Walking along a helical face of Pleosporales kinesin light chain with a small three-helix binder

The surface covered by this binder is a stretch of packed helices on kinesin light chain from Pleosporales, a group of fungi; the sequence used may be only one domain of the protein. Kinesin light chains help connect kinesin motors to their cargo. The face is mixed: tryptophan, isoleucine and phenylalanine side chains offer greasy patches, while histidines, asparagines, serines and charged residues lie between and around them. The binder is a 67-residue minibinder. Every structure and every outcome described here was computed by a model, and none was measured in a laboratory.

Target sequence: MRALIWKCAITLFSDGRWKEAEDLFEQELQTRKRVLGDEHPHTLSSIGNLASTYGNQGRWKEAEELEVQVMEARKRVLGNEHPHTLTSIDNLA

Starting binder sequence: SIKRRLKRFLKFLKKNGASKSAQRLVRRVIKAIDDADDAGDAARMRQLRGLANIMLNQHFDMEDALQ

A model of the two together, with the target as the first chain:
């Protein structure tokens, strides 16, 4: 896990550099898929991060599709009442 | 509330010895949310919600890694 990636991505995101933040999160996602597996909680977080970049790029439909995918996977992996699952539900409301 | 969750993340970062730059970044987003809320700037608030979600995912991942 690289704590530095999230700081870099937040800086890009706050500067409005959504596409560069997207590229970082795609790299992170592919690495986590390979190392941890498709449904690992950290892999799901990367998908959620990617959804956030899509949302700020105005790609709201793609963002919603990813957030639904994340919410459903979190329900299966963490349970319906887990705080992180509840956060996903709140994001879609 | 999202601001309350971010304050919890800031507290977690302090407790676990995270760099001052990481703490400053979270503190800056909390302040930006306060400012957008005070101004009634809904468009800015939607943007900041994306940033906050990224930070909250990171908080969860870091806590999970400590388990």
């Amino acid at each position: 896990m690289r704590a530095l990636i999230w700081k870099c991505a937040i800086t890009l995101f706050s500067d409005g550099r959504w596409k560069e933040a997207e590229d970082l999160f795609e790299q992170e996602l592919q690495t986590r898929k390979r190392v941890l597996g498709d449904e690992h909680p950290h892999t799901l977080s990367s998908i959620g991060n990617l959804a956030s970049t899509y949302g700020n790029q105005g790609r709201w439909k793609e963002a919603e599709e990813l957030e639904v995918q994340v919410m459903e996977a979190r329900k299966r992996v963490l349970g319906n009442e887990h705080p992180h699952t509840l956060t996903s539900i709140d994001n879609l409301a | 509330s999202i601001k309350r969750r971010l304050k919890r993340f800031l507290k977690f970062l302090k407790k676990n010895g995270a760099s001052k730059s990481a703490q400053r970044l979270v503190r800056r987003v909390i302040k930006a949310i306060d400012d957008a809320d005070d101004a009634g700037d809904a468009a800015r608030m939607r943007q900041l919600r994306g940033l906050a979600n990224i930070m909250l995912n990171q908080h969860f991942d870091m806590e999970d890694a400590l388990q």

In the starting model, the binder's third helix did most of the work. Its Leu51, Ile54 and Met55 packed against the target's Ile10 and neighboring greasy residues, Asn57 bonded with polar residues, and Phe60 sat among the target's Pro41, Leu78, His82 and His84. Asp61 formed a salt bridge with the target's Arg32 and also met His42 and Ser45. From the first two helices, Arg5 paired with the target's Asp90, Phe9 and Ala22 packed on Trp6, and Leu25 packed on Lys7 and Ile10. This design was the first baseline.

Trial 1 combined Leu51→Val/Asn53→Tyr/Gln58→Ile/Asp61→Leu, all on the third helix. Probably, these substitutions left the binder binding the target far less tightly, so the baseline stood. Before the change, Leu51 packed on the target's Ile10 and Phe13, Asn53 hydrogen-bonded to Asn91, Gln58 packed on Trp6, and Asp61 held Arg32. The model could not place the variant with confidence, so there were no new contacts to compare. Losing the negative charge opposite Arg32 may have contributed, but four substitutions came together.

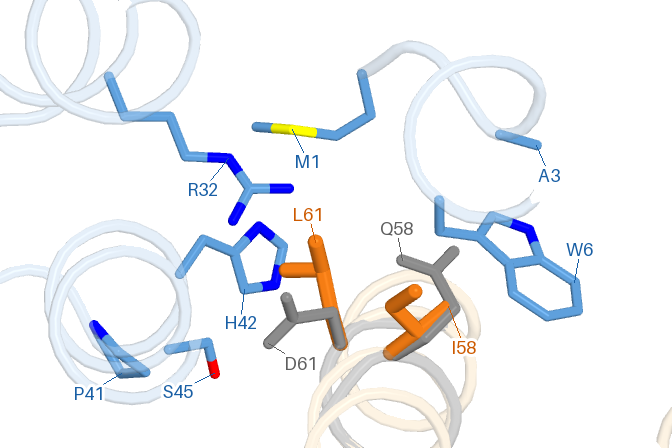
Binder substitutions Asp61→Leu and Gln58→Ile near the target's Trp6, Arg32, His42 and Ser45, with the variant laid onto the earlier pose; old side chains are gray, new ones orange and target residues blue. The close-ups each come from a single predicted structure, whose polar contacts are dashed; some don't hold up in repeat predictions, and the text doesn't count them.

Trial 2 paired Leu25→Met/Asp61→Leu. Applied to the baseline, the pair was predicted to disfavor binding, and it was not kept. Met25 still packed on the target's Lys7 and Ile10, as Leu25 had. Leu61 kept only its packing on His42, losing the salt bridge to Arg32 and the hydrogen bonds to His42 and Ser45. An uncharged side chain cannot answer Arg32's charge, which is the likelier reason for the drop.

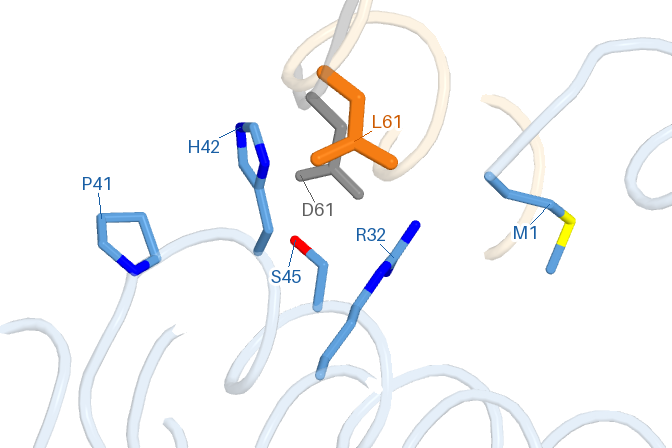
Binder substitution Asp61→Leu beside the target's Arg32, Pro41, His42 and Ser45.

Trial 3 paired Asn53→Leu/Asp61→Gln. The annotation: probably a worse binder, with the baseline unchanged. Gln61 still hydrogen-bonded to the target's Arg32 and packed on His42 and Ser45, but it carried no charge to form a salt bridge. Leu53 packed on Asn91, where Asn53 had made a hydrogen bond. Both exchanges gave up a polar or charged match, and the trial does not show which mattered more.

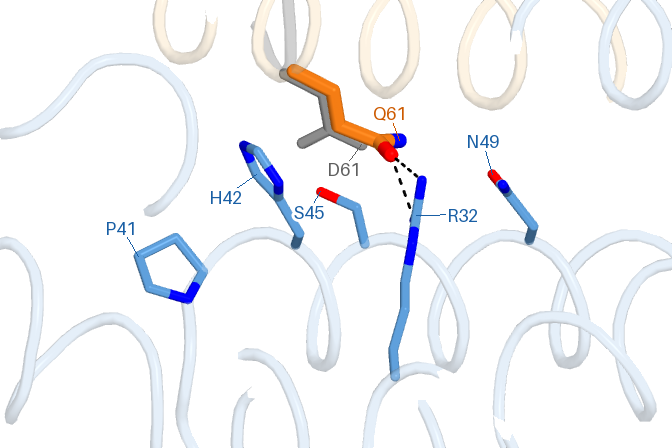
Binder substitution Asp61→Gln beside the target's Arg32, His42, Ser45 and Asn49.

Trial 4 paired Gly50→Tyr/Phe60→Met. Probably, this left the binder binding the target more tightly, and the double variant became the new baseline. Gly50 had only grazed the target's Phe13 and Ser52; Tyr50 packed on Ser52, Gly55, Asn56 and Trp60. Met60 packed on His84 and Thr87, giving up Phe60's contacts with Pro41, Leu78 and His82. Hydrogen bonds from Asn57 to His84 and from Asp64 to His42 also disappeared. The new aromatic surface at position 50 is a plausible source of the gain, though the pair was not separated.

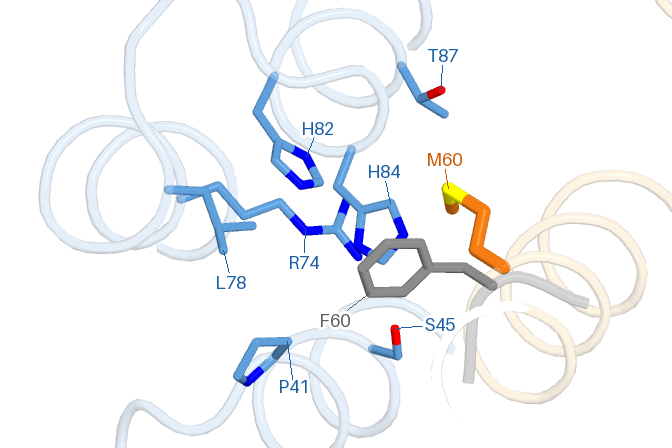
Binder substitution Phe60→Met among the target's Pro41, Leu78, His82, His84 and Thr87.

Trial 5 paired Ile54→Tyr/Gln58→Met. Applied to the baseline, the pair was predicted to disfavor binding strongly, and it was dropped. Ile54 had packed on the target's Ile10, Phe25, Asn49 and Ser52, and Gln58 on Trp6. The variant's pose was too uncertain to read. One inference is that tyrosine was too large for the space isoleucine filled, but Met58 may share the blame.

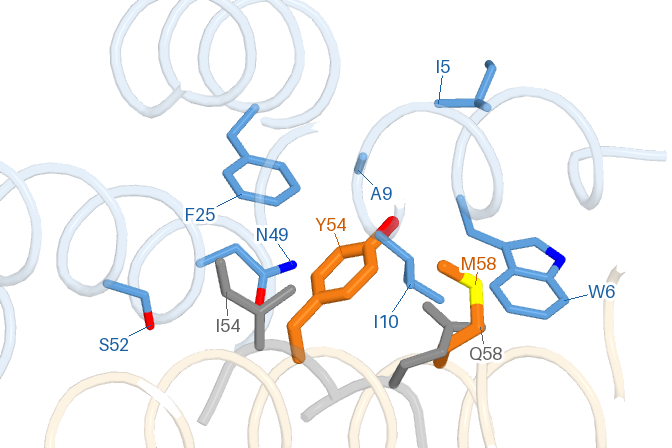
Binder substitutions Ile54→Tyr and Gln58→Met near the target's Trp6, Ile10, Phe25, Asn49 and Ser52.

Trial 6 paired Tyr50→Leu/Asn57→Asp. The annotation: probably a much worse binder, so the baseline remained. Tyr50 had packed on the target's Ser52, Gly55, Asn56 and Trp60, while Asn57 had packed on Ser45 and hydrogen-bonded to Asn49. Again, no trustworthy placement emerged. Leucine lacks tyrosine's aromatic ring, a possible reason for the loss, but the new charge at position 57 cannot be excluded.

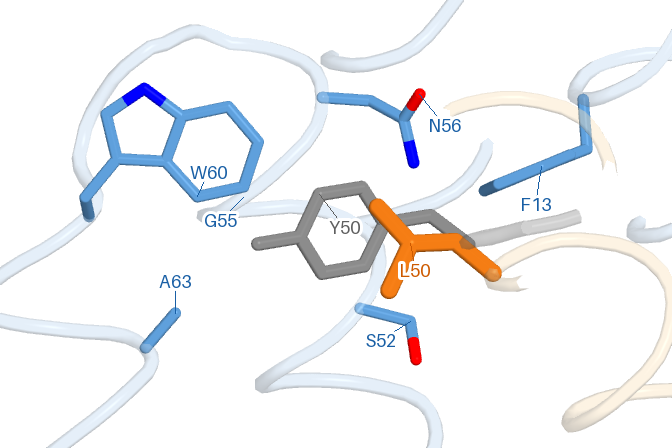
Binder substitution Tyr50→Leu near the target's Ser52, Gly55, Asn56 and Trp60.

Trial 7 made one substitution, Met60→Glu. Probably, it left the binder binding the target less tightly, and Met60 stayed in the baseline. Glu60 still packed on the target's His84 and gained a hydrogen bond to Thr87, where Met60 had packed on both. The extra bond evidently did not compensate in the model, perhaps because a charged side chain is costlier to bury than a greasy one.

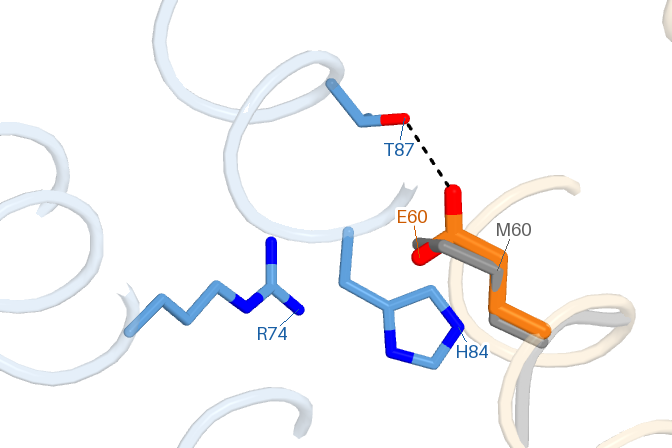
Binder substitution Met60→Glu beside the target's Arg74, His84 and Thr87.

Trial 8 paired Arg46→Ala/Leu51→Val. Applied to the baseline, the pair was predicted to disfavor binding, and it was not carried forward. Arg46 had packed on the target's Trp60; the short Ala46 made no lasting contact. Val51 touched Ile10, Phe13 and Trp18, more residues than Leu51, which had packed on Phe13 alone. The lost reach at position 46 is therefore the more visible deficit, although the two effects were not isolated.

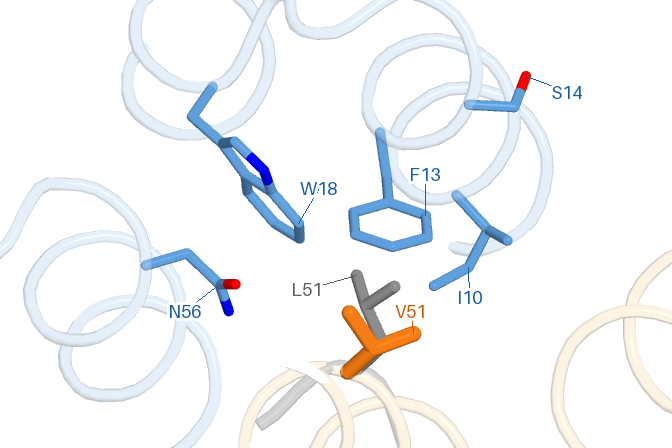
Binder substitution Leu51→Val near the target's Ile10, Phe13 and Trp18.

Trial 9 made one substitution, Arg4→Lys, on the first helix. The annotation: probably a neutral change, and the baseline was kept. Neither side chain had a steady contact with the target, and both are positively charged, so little difference would be expected.

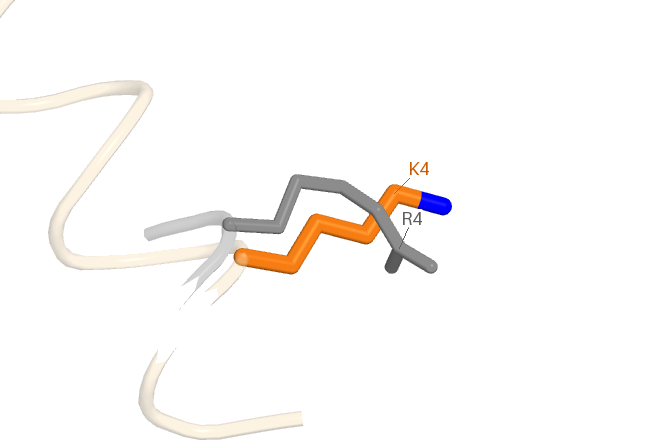
Binder substitution Arg4→Lys, with no target residue close enough to be drawn.

Trial 10 paired Gln47→Ser/Leu51→Ile. Probably, this left the binder binding the target more tightly, and the pair entered the baseline. Gln47 had only brushed the target's Asn56, whereas Ser47 hydrogen-bonded to it. Ile51 packed on Ile10, where Leu51 had packed on Phe13. The new polar match at position 47 may have helped, but the contacts cannot divide the credit.

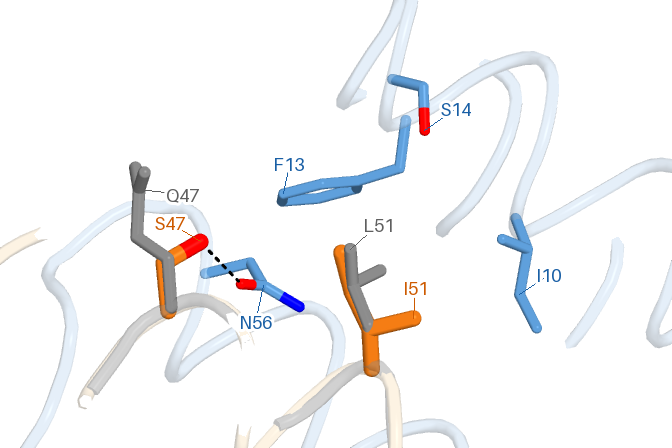
Binder substitutions Leu51→Ile and Gln47→Ser near the target's Ile10, Phe13 and Asn56.

Trial 11 paired Arg5→Lys/Asp61→Ser. Applied to the baseline, the pair was predicted to disfavor binding strongly, and it was rejected. Arg5 had formed a salt bridge with the target's Asp90, and Asp61 one with Arg32. The model gave no reliable arrangement for the variant. Lysine keeps the positive charge at position 5, whereas serine removes the negative charge at 61, so the second change is the stronger suspect.

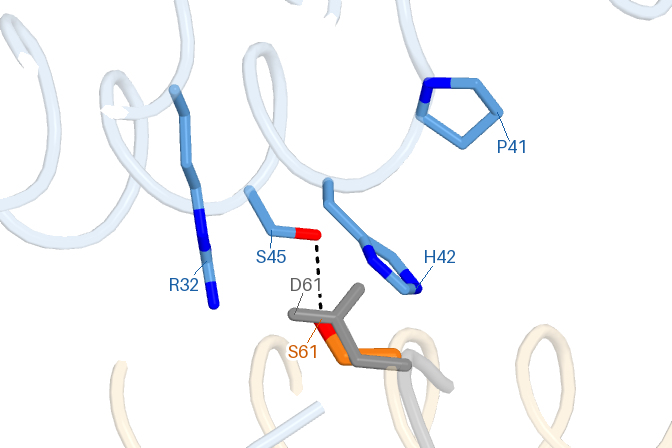
Binder substitution Asp61→Ser beside the target's Arg32, Pro41, His42 and Ser45.

Trial 12 paired Arg46→Tyr/Ile54→Gly. The annotation: probably a much worse binder, with no change to the baseline. Arg46 had packed on the target's Trp60, and Ile54 on Ile10, Phe25, Asn49 and Ser52. The variant could not be positioned dependably. Glycine has no side chain to fill Ile54's place, a likely reason for the loss, though Tyr46 changed at the same time.

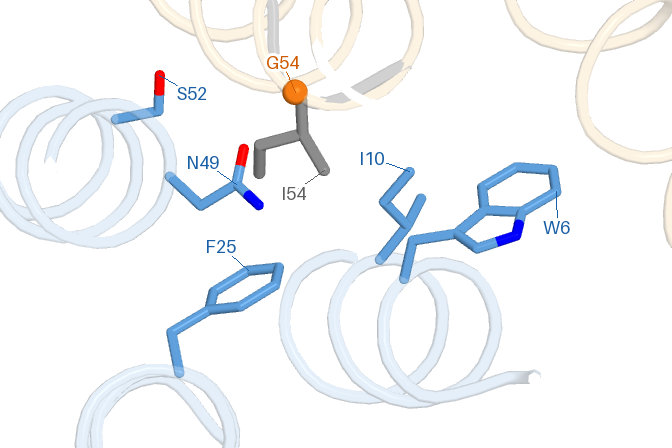
Binder substitution Ile54→Gly near the target's Ile10, Phe25, Asn49 and Ser52, with the variant laid onto the earlier pose.

Trial 13 made one substitution, Tyr50→Ser. Probably, it left the binder binding the target far less tightly, so Tyr50 was retained. The tyrosine had packed on the target's Ser52, Gly55, Trp60 and Ala63, and its backbone had hydrogen-bonded to Ser52. Ser50 offered only a hydrogen bond to Asn56, and binder Ser19 lost its bond to Lys7. With nothing else changed, the result points to position 50 itself: serine is too small to replace the packing.

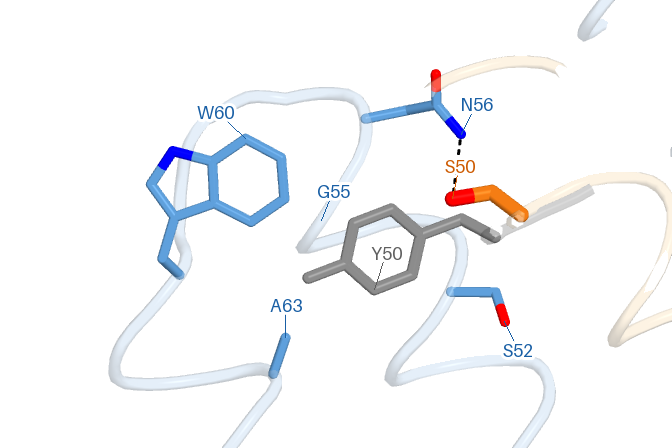
Binder substitution Tyr50→Ser near the target's Ser52, Gly55, Asn56, Trp60 and Ala63.

Trial 14 made one substitution, Asn53→Arg. Applied to the baseline, it was predicted to favor binding, and Arg53 was carried forward. Asn53 had merely skimmed the target's Asn49, Ser52 and Asn91. Arg53 formed a salt bridge with Glu64, hydrogen-bonded to the backbone of Asn91 and packed on that residue. Tyr50 also gained a hydrogen bond to Glu64, and Asn57 one to the backbone of Ser45. A positive side chain facing a negative one is the simplest explanation.

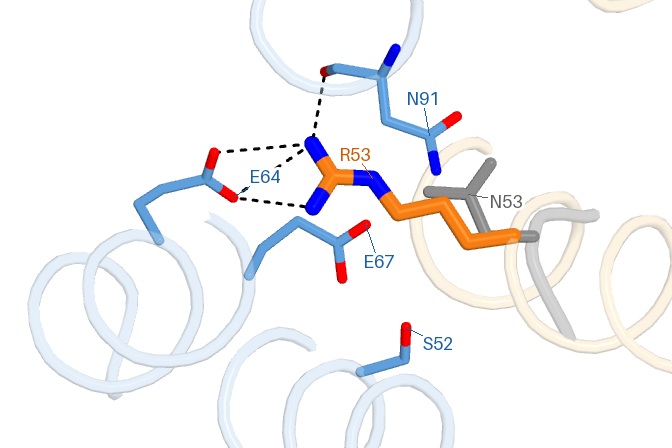
Binder substitution Asn53→Arg near the target's Ser52, Glu64, Glu67 and Asn91.

Trial 15 paired Tyr50→Ile/Asp64→Glu. The annotation: probably a much worse binder, so the baseline held. Ile50 packed on the target's Phe13, Ser52 and Asn56 but lost Tyr50's contacts with Gly55, Trp60, Ala63 and Glu64. Glu64 of the binder packed on Pro41, His42 and His84, where Asp64 had hydrogen-bonded to His84. Elsewhere, Arg53's salt bridge to the target's Glu64 vanished. Loss of the aromatic, hydroxyl-bearing side chain at position 50 fits the result, with the second substitution a possible contributor.

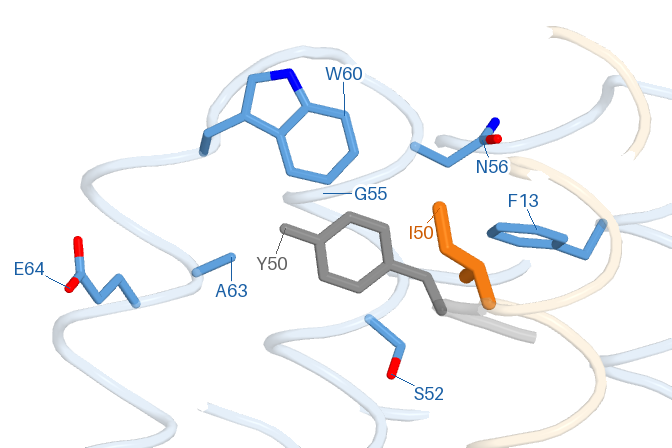
Binder substitution Tyr50→Ile near the target's Phe13, Ser52, Trp60, Ala63 and Glu64.

Trial 16 paired Ser19→Asn/Ser47→Lys. Probably, this left the binder binding the target just as tightly, and the baseline was not replaced. Asn19 kept the hydrogen bond to the target's Lys7. Lys47 only skimmed Trp18 and Asn56, losing Ser47's hydrogen bonds to Asn56. The contacts alone do not explain why that loss cost so little.

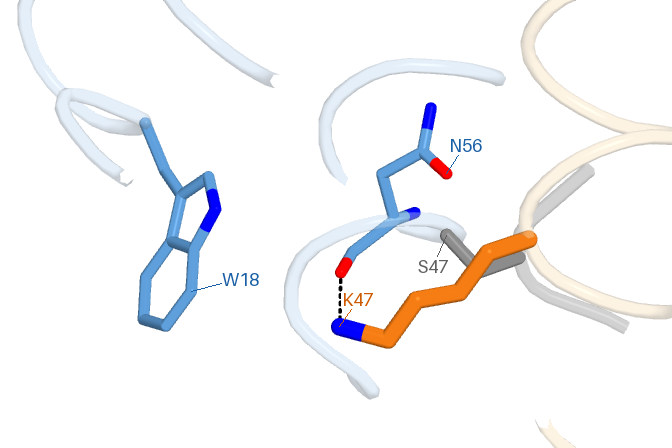
Binder substitution Ser47→Lys beside the target's Trp18 and Asn56.

Trial 17 made one substitution, Leu25→Met. Applied to the baseline, it was predicted to be binding-neutral, and Leu25 stayed for the time being. Both side chains packed on the target's Lys7 and Ile10. They are similarly sized and greasy, which fits the small effect.

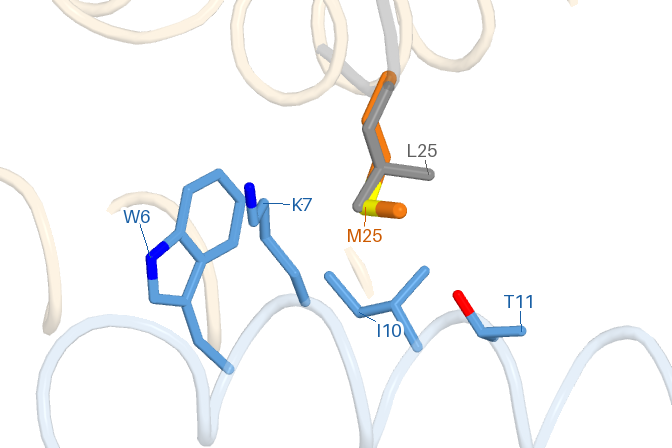
Binder substitution Leu25→Met near the target's Trp6, Lys7, Ile10 and Thr11.

Trial 18 combined Ser19→Tyr/Val26→Thr/Ile51→Thr/Arg53→His. The annotation: probably a much worse binder, and the baseline was unchanged. Tyr19 lost the hydrogen bond to the target's Lys7, and Thr26 lost Val26's packing on Trp6. Thr51 packed on Phe13 instead of Ile10. His53 still met Asn91 but no longer formed the salt bridge to Glu64. Several useful contacts went at once, so no single substitution can be blamed.

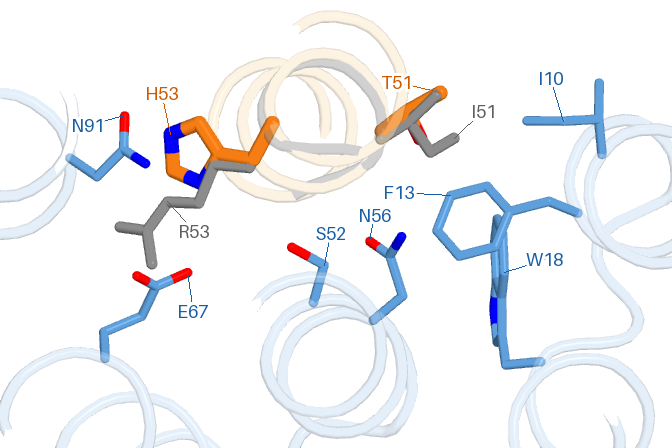
Binder substitutions Arg53→His and Ile51→Thr near the target's Ile10, Phe13, Trp18 and Asn91.

Trial 19 combined Leu25→Met/Ala42→Pro/Gln58→Ala/Asp64→Met. Probably, these left the binder binding the target more tightly, and all four entered the baseline. Met25 kept Leu25's contacts, and position 42 touched nothing before or after. Ala58 still packed on the target's Trp6, as Gln58 had. Met64 packed on Pro41 and His84, replacing Asp64's hydrogen bond to His84, while binder Ile54 and Met62 gained packing on Trp6. More greasy contact may explain the gain, but the four were not separated; Leu25→Met had looked neutral alone.

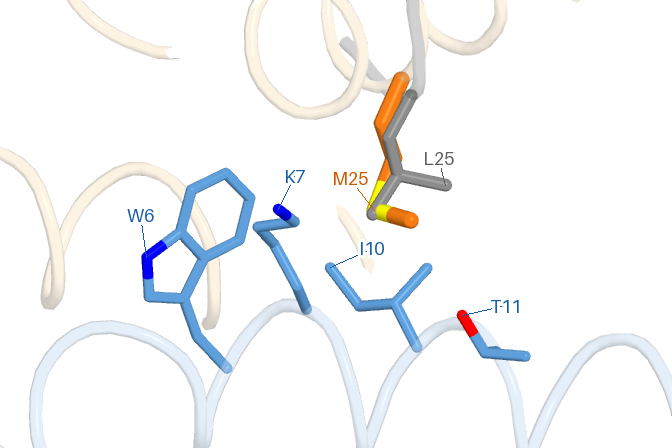
Binder substitution Leu25→Met, in the combined variant, near the target's Trp6, Lys7, Ile10 and Thr11.

That last variant was the best design overall, predicted to bind far better than the starting binder, with a confidently modelled interface.

Final binder sequence: SIKRRLKRFLKFLKKNGASKSAQRMVRRVIKAIDDADDAGDPARMRSLRYIARIMLNAHMDMEMALQ

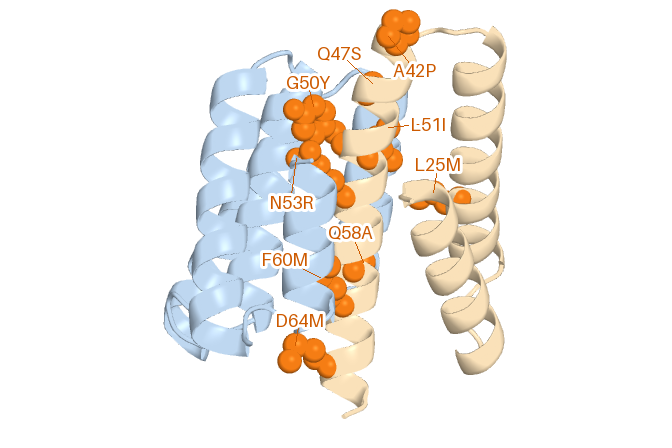
The whole final complex, with the target pale blue, the binder pale orange and the side chains that differ from the start shown as orange spheres.

What the predictions favor on this target is a third helix that matches each neighborhood in turn. Position 50 wants tyrosine, against the target's Ser52, Gly55, Trp60 and Ala63: serine alone was much worse, and leucine and isoleucine appeared only in much worse pairs. Position 53 wants a long, positive side chain, since arginine alone brought a gain while reaching Glu64 and Asn91. Position 61 appears to want aspartate opposite Arg32; leucine, glutamine and serine all accompanied losses, though never alone.

Greasy contacts need the right size. Isoleucine at 54 is favored beside Ile10 and Phe25, with tyrosine and glycine both in much worse pairs. Methionine at 60 is preferred to glutamate, but its advantage over phenylalanine was never isolated. Isoleucine at 51, alanine at 58 and methionine at 64 came in with successful combinations, so they are reasonable choices rather than proven causes. Position 25 accepts leucine or methionine against Lys7 and Ile10, and position 4, away from the target, accepts arginine or lysine.

The main things to avoid are stripping the charge from position 61, shrinking Tyr50, and putting a charge at position 60. Nor should a new hydrogen bond be assumed to repay lost packing: at positions 50 and 60, the predictions said it did not.